User: How can an antibody grip a surface where charged side chains, hydrophobic ones and polar backbone lie close together? The target is a DUF1830 domain-containing protein from Synechococcaceae.

Target sequence: MTTGTCLYRNTSNQIVILRCIGPETFFQEKVVFPFEDWLFRCPPRSRVDIWTHGLTGAEQLDSINAEDLLLPAEVVPPGGG

Starting antibody Fv: VH: QVQLKESGPGLVAPSQSLSITCTVSGFSLTSRSINWVRQPPGKGLEWLGMIRSLGNAHYNSALKSRLSISKDNSKSQVFLKMNSLHTDDTARYYCARFRRFRLDYWGQGTTLTVSS VL: DIQMTQSPASLSASVGETVTITCRASGNISKLVAWYQQKQGKSPQLLVYYANFLEDGVPSRFSGSGSGTQYSLKINSLQPEDFGSYYCQHGYRSPSTFGGGTKLEIK

Modelled complex:
């Protein structure tokens, strides 16, 4: 399984739920607090969906290719690569 | 290949509105974000804003009240609109593709002149 | 917002010289800085991203460095095609901002 390190920053005043959905049933979910950075590993071909709770329930705020959030492989290797 | 091309009105009177279209090819707007950048004659680059693949837009704080960025994914077009134009808005306007924390492809830009 | 202060604003140098351009961010940008070259009358072109990685096709005489709030672009052995303007940009958070630019001229 090939993975890379992604960086997401919640630049808003609201809590968001980040869902990373990748090949071979890869799935990861994280609550990201306002102004928090989150470094995470995922397959580069993953989709990163950003959700929040509105008055009428869950609302999807964004959908981002994980490749757009990838750091260079040498930079943040929590497993060495 | 990846290409971006801006098209706009060229000349606009003060107090009127600007609309510029960025047409892209070689990638899908459903998977990539587009940024807008302008450059007044003889001056530096100024980031105006961006639109993400899902359609959320973010703007330069100083210009936010006058800017709107939208897109039509099926036409591969991104739209920049700016209201209440001043002569200071005279600039070359670029769209550029965002990928991995950088702007890797830029259009050739289109010149807007705001003059009475 | 994070501001990028770029220096010098202009620089004269001869072919073969080595020059360094700097950018200071008003807050930590975690190396999420890119450098662009703009030749007269042309669109900007990406040179360096994530502080020190060269974009494909960029000559190795270009190099970037830095961390935290301080970043530099170095051009070794200047060539005639290197004259033009240079800009840094952070991509750490919204809004993104550019440095004020450096115009590199033939001495």

Reply: It has to cover nonpolar surface while replacing the water that polar groups lose. The site includes strands carrying L7, R9, D37 and Q60 to N65, then helical turns and a loop from E67 to V75. Binder residues are marked VH or VL, unmarked residues are the target's, and numbering is sequential along each chain. Every structure and outcome here is a computed prediction, with no laboratory measurement behind it.

User: What does F to Y at VL position 53 do?

Reply: VL F53, in CDR-L2, rests against P72, E74 and V75. With tyrosine, computed binding goes up, and this becomes the current lead, the design on which the next step builds. The ring stays on P72 and gains a hydrogen bond to E74, so the hydroxyl probably suits this partly polar patch.

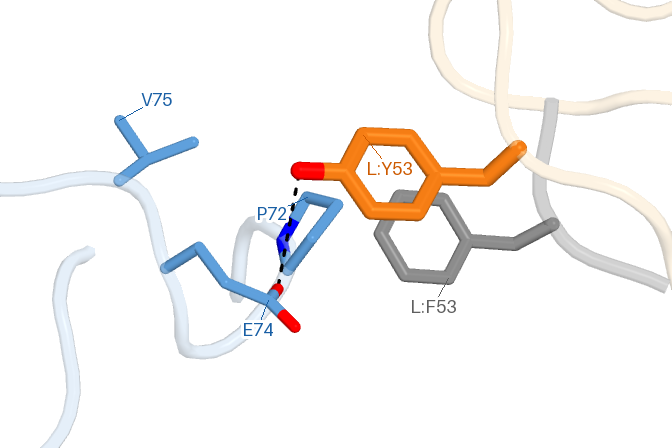
F to Y at VL position 53 near P72, E74 and V75, with the old side chain gray, the new one orange and target residues blue. Throughout, dashed lines are the polar contacts of just the one model drawn; the description keeps to bonds found in a majority of the models.

User: And S to Y at VL position 30?

Reply: This CDR-L1 serine hydrogen bonds to D37. Computed binding goes down, so serine stays. The tyrosine only grazes D37, and VH T30 loses a backbone hydrogen bond to N65. In this setting, the ring seems to offer little in return.

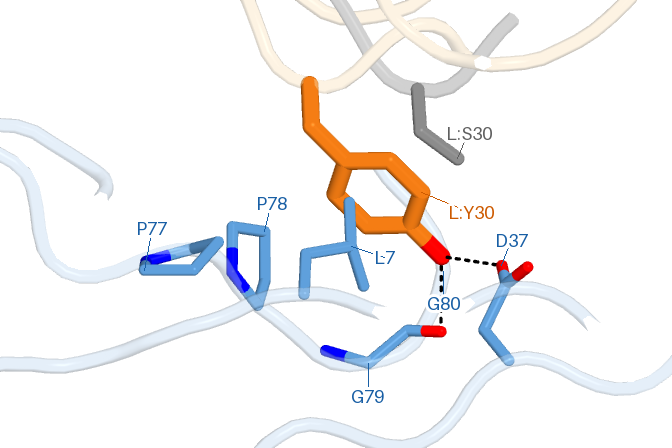
S to Y at VL position 30, with L7, D37 and P77 to G80.

User: What about R to K at VH position 100?

Reply: VH R100, in CDR-H3, forms a salt bridge with E67 and leans on L70. Lysine sends computed binding down and is dropped. It keeps the L70 contact but loses the bridge, suggesting that arginine's reach matters as well as its charge.

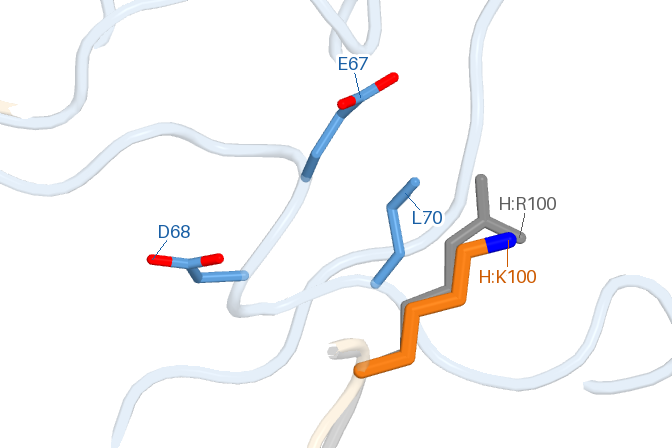
R to K at VH position 100, with E67, D68 and L70.

User: How does L to M at VL position 32 fare?

Reply: The CDR-L1 leucine sits against L7. Computed binding goes down, and leucine is retained. Methionine still touches L7, but VH R99 and VH R100 lose their salt bridges to E67. The more flexible side chain may shift how the whole Fv sits.

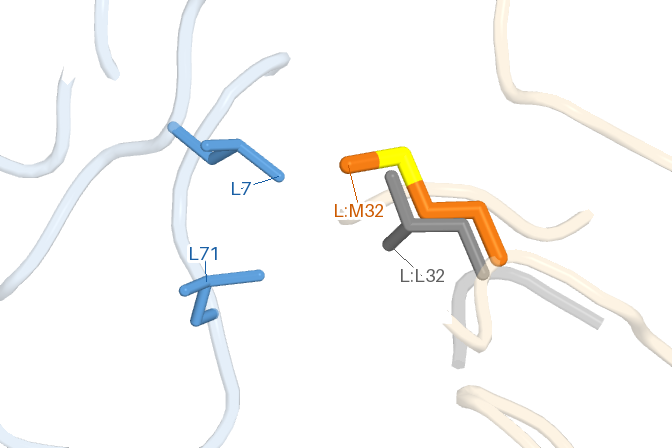
L to M at VL position 32, with L7 and L71.

User: Suppose a step combines S to L at VH position 53 and N to L at VH position 56.

Reply: Both lie in CDR-H2, where the serine hydrogen bonds to N65 and the asparagine touches D62. Computed binding goes down sharply, and the pair is set aside. VH L53 meets S63 and I64, and VH L56 stays on D62. The serine's bond disappears, as do those from VH T30 to N65 and VH S33 to D68. These losses may outweigh new polar contacts from CDR-H1, but neither substitution can be blamed alone.

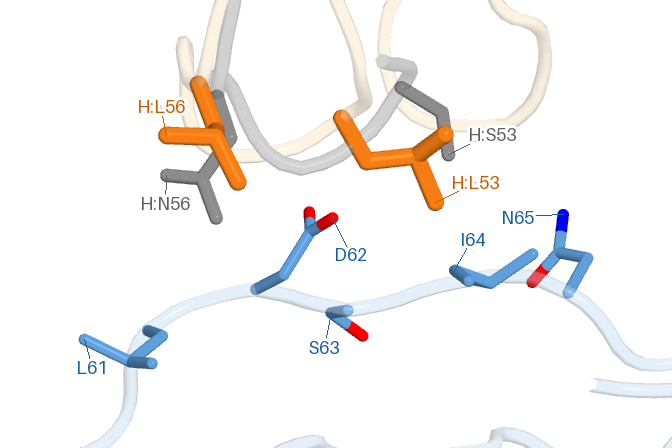
S to L at VH position 53 and N to L at VH position 56 beside L61 to N65, with the old binder overlaid on the new pose.

User: What happens with R to K at VH position 99?

Reply: This CDR-H3 arginine also pairs with E67. The substitution takes computed binding down, so arginine remains. Lysine finds no lasting contact, probably because it is too short to hold the carboxylate from here.

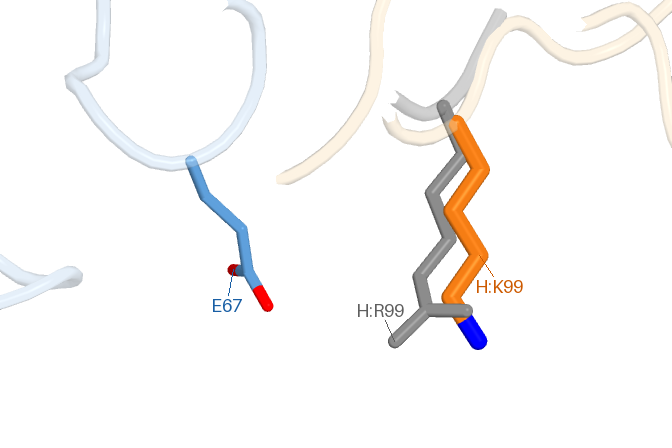
R to K at VH position 99, with E67.

User: And L to I at VH position 54 with F to R at VH position 101?

Reply: VH L54 touches R47 and S63 to N65, while VH F101 in CDR-H3 covers L69, L70 and L71. Computed binding is about level, so the current lead stands. The isoleucine keeps only R47 and S63. The arginine touches L69 and hydrogen bonds to the backbone of L7, D68 and L69. Gains and losses may cancel.

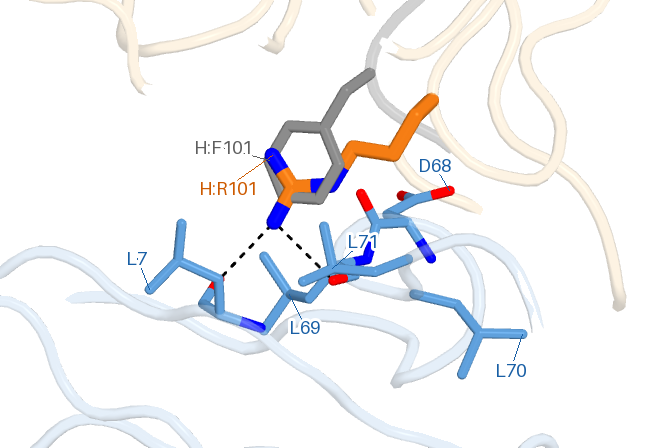
F to R at VH position 101, with L7 and D68 to L71.

User: What if F to R at VH position 101 comes with S to Y at VL position 30?

Reply: The phenylalanine again starts on L69 to L71, and the serine bonds to D37. Computed binding goes up, and both substitutions carry forward. VH R101 hydrogen bonds to the backbone of L7, D68, L69 and L70, plausibly because its guanidinium can serve several carbonyls. VL Y30 now bonds to D37 and touches L7, and VL Y50 gains a bond to the L70 backbone. Since VL Y30 was unfavorable alone, its fit appears to depend on its partner.

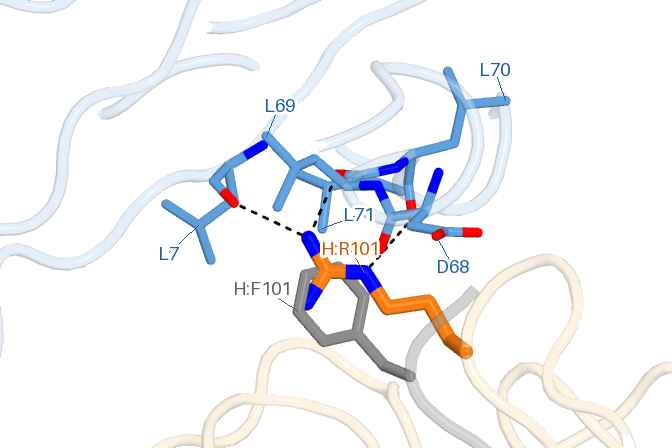
F to R at VH position 101, shown among L7, D68, L69, L70 and L71.

User: What does Y to W at VL position 92 change?

Reply: This CDR-L3 tyrosine lies against L7 and R9 and hydrogen bonds to D37. With tryptophan, computed binding goes down, so tyrosine stays. The larger ring touches the same residues without the hydrogen bond, which points to a role for the hydroxyl.

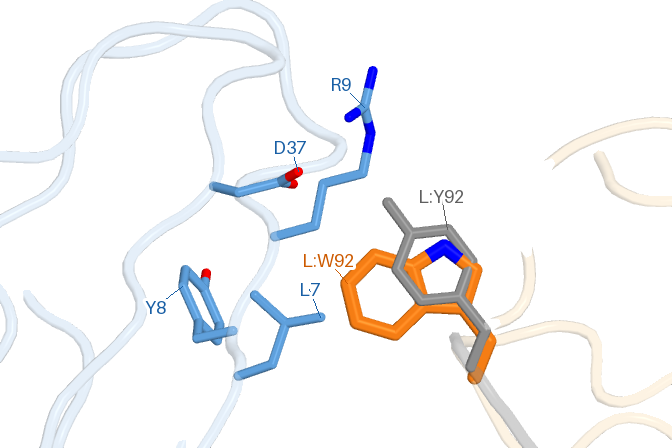
Y to W at VL position 92, with L7, Y8, R9 and D37.

User: How about H to Y at VH position 58 plus R to H at VH position 101?

Reply: VH H58 in CDR-H2 bonds to D62, and VH R101 holds the backbone of L7 and D68 to L70. Computed binding goes down, and neither is kept. VH Y58 preserves the D62 bond, but VH H101 loses the bonds to L7 and L69. Histidine's shorter reach is a likely cause, though this step does not isolate it.

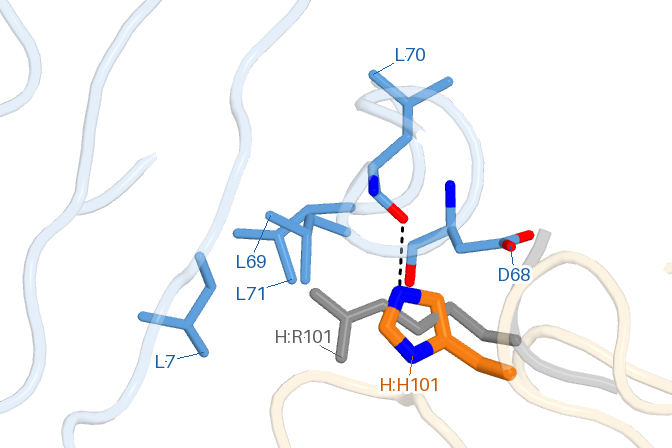
R to H at VH position 101, with L7 and D68 to L71.

User: And S to L at VH position 53 by itself?

Reply: The serine still hydrogen bonds to N65. This time computed binding goes up, and leucine joins the current lead. It rests on S63, VH L54 shifts toward Q60 and D62, and VH R100 gains a backbone hydrogen bond to D68. The loop seems to settle differently along the strand, repaying the lost bond.

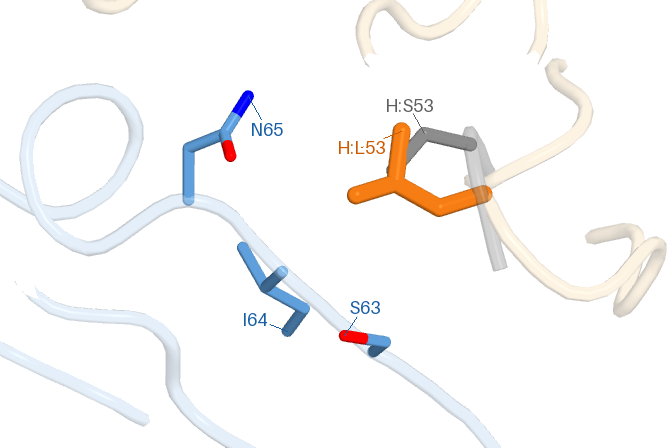
S to L at VH position 53 beside S63, I64 and N65, with the old binder overlaid on the new pose.

User: What follows from R to Y at VH position 32 and R to I at VH position 100?

Reply: VH R32, in CDR-H1, forms a salt bridge with E67, while VH R100 touches E67 and has that backbone bond to D68. Computed binding goes down steeply, so both arginines stay. Isoleucine preserves the contacts at its position, but tyrosine has no stable partner. Removing positive charge beside an acidic patch is the probable cost.

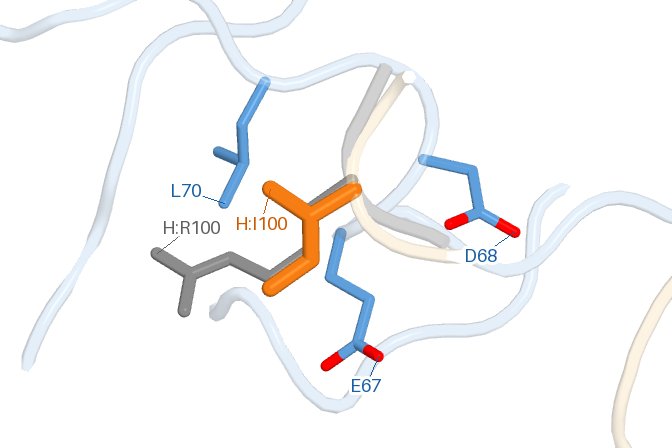
R to I at VH position 100, with E67, D68 and L70.

User: And R to Y at VH position 32 with L to V at VH position 53?

Reply: The arginine pairs with E67, and the leucine touches S63. Again computed binding goes far down, leaving the current lead unchanged. Valine still reaches S63, but the tyrosine is disengaged and VH R99 also loses its E67 bridge. This step and the previous one both remove VH R32, which implicates it without testing it alone.

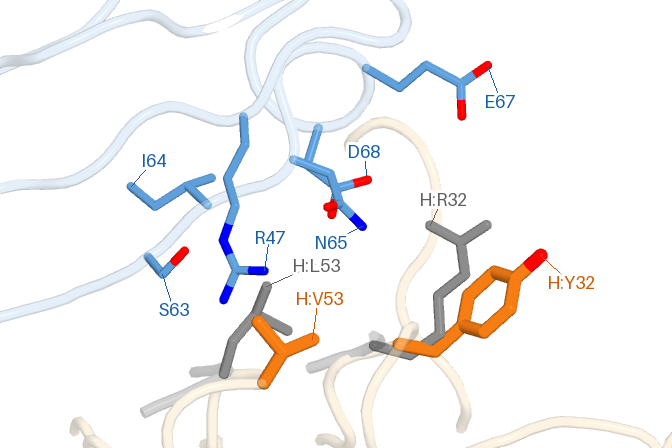
R to Y at VH position 32 and L to V at VH position 53, with R47, S63 to N65, E67 and D68.

User: What about Y to I at VL position 50?

Reply: This CDR-L2 tyrosine lies on L70 and P72 and hydrogen bonds to the L70 backbone. Isoleucine brings computed binding down and is discarded. It keeps only P72, and the bonds from VH R101 to L7 and VL Y92 to D37 vanish too. The tyrosine may therefore steady the wider interface.

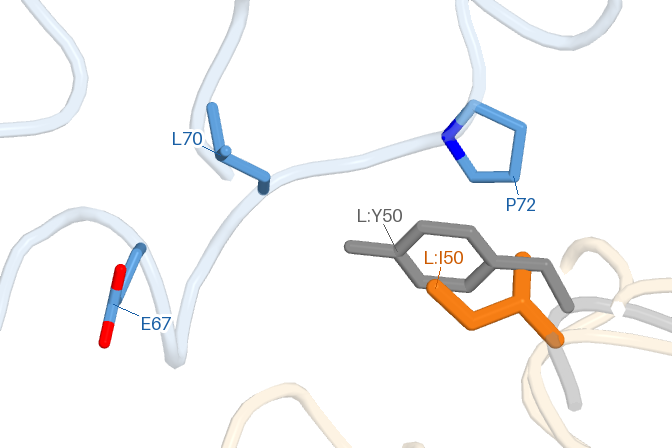
Y to I at VL position 50, with E67, L70 and P72.

User: How do N to L at VH position 56 and H to F at VH position 58 fare together?

Reply: The asparagine touches D62, and the histidine now only brushes T11 and D62. Computed binding goes up, and both are adopted. VH L56 extends to L61 as well as D62, while VH F58 remains peripheral. Added hydrophobic contact is a reasonable explanation, although the credit belongs to the pair. The current lead now holds both leucines that fared so poorly together earlier, a sign that background matters.

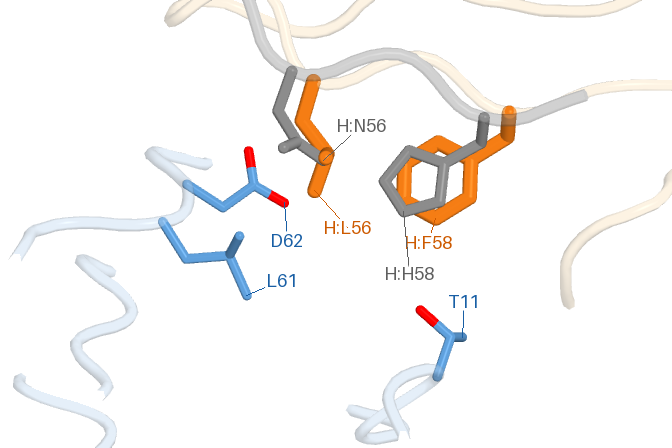
N to L at VH position 56 and H to F at VH position 58, with T11, L61 and D62.

User: Consider L to I at VH position 54, together with K to A at position 31, R to A at position 93 and S to P at position 94 of VL.

Reply: VH L54 touches Q60, D62 and S63, and VL K31 in CDR-L1 pairs with E74. In CDR-L3, VL R93 presses against the similarly charged R9, and VL S94 has no persistent contact. Computed binding goes up, so the whole set is kept. VH I54 has the same partners, VL A31 skims P72 and V75, and VL P94 skims T11. VL A93 still touches R9, which gains a hydrogen bond from VL Y92. Relief of charge repulsion may outweigh the lost salt bridge, but the contributions cannot be separated.

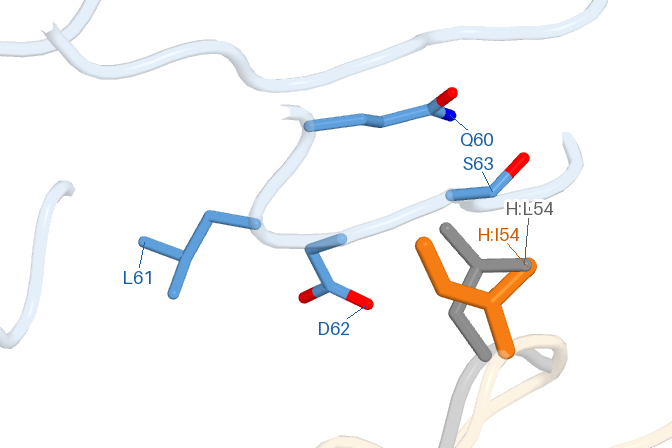
L to I at VH position 54, with Q60 to S63.

User: What does Y to P at VL position 53 do?

Reply: By now this tyrosine touches only P72. Computed binding holds roughly steady, and tyrosine stays. Proline makes no lasting contact, so the position seems to contribute little in this background.

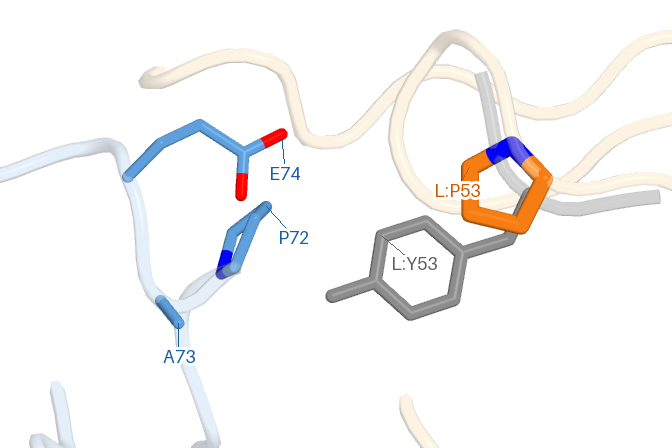
Y to P at VL position 53, with P72, A73 and E74.

User: And I to L at VH position 54?

Reply: The isoleucine lies along Q60, D62 and S63. There is little change in computed binding, and isoleucine is retained. Leucine reaches the same residues, though VH L53 loses touch with I64. Either shape appears to fit, suggesting that the earlier combined gain comes mainly from the VL substitutions.

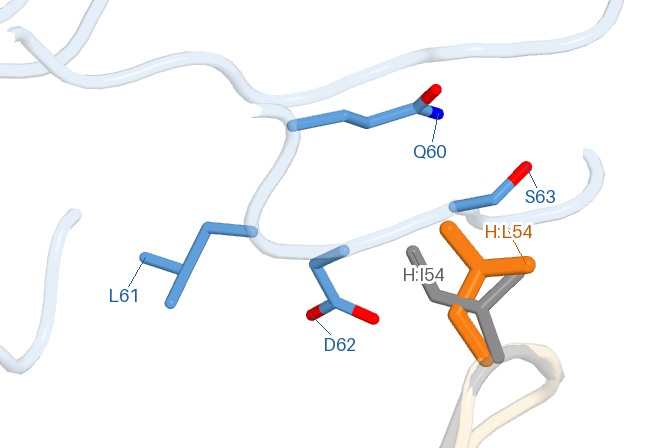
I to L at VH position 54, with Q60, L61, D62 and S63.

User: Which design is best overall, and what does this target want from a binder?

Reply: The current lead is best, with computed binding far above the start and a confidently predicted interface. It carries VH L53, I54, L56, F58 and R101, and VL Y30, A31, Y53, A93 and P94.

Final sequence: VH: QVQLKESGPGLVAPSQSLSITCTVSGFSLTSRSINWVRQPPGKGLEWLGMIRLIGLAFYNSALKSRLSISKDNSKSQVFLKMNSLHTDDTARYYCARFRRRRLDYWGQGTTLTVSS VL: DIQMTQSPASLSASVGETVTITCRASGNIYALVAWYQQKQGKSPQLLVYYANYLEDGVPSRFSGSGSGTQYSLKINSLQPEDFGSYYCQHGYAPPSTFGGGTKLEIK

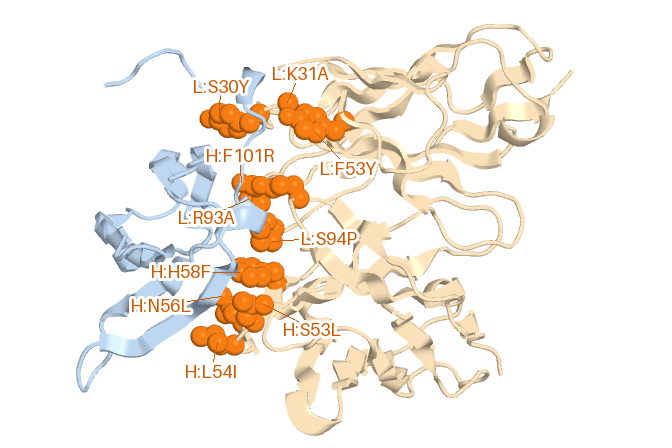
The whole final complex, with the target pale blue, the binder pale orange and side chains that differ from the start as orange spheres.

The predictions favor arginines at VH positions 32, 99 and 100 around E67, and another at VH position 101 to bond with the backbone of L7 and D68 to L70. Along Q60 to I64, they favor branched hydrophobic side chains at VH positions 53, 54 and 56, beside the unvaried salt bridge from VH R52 to D62. In VL, they favor tyrosines that combine ring contact with hydrogen bonding, at position 50 for L70 and position 92 for R9 and D37, along with leucine at position 32 and probably a small neutral residue at position 93.

They argue against shortening or removing the arginines near E67, giving up the tyrosines at VL positions 50 and 92 and, less certainly, placing positive charge beside R9. Tyrosine at VL position 30 and the CDR-H2 leucines are favored only in some backgrounds, so they are best judged together with the rest of the interface.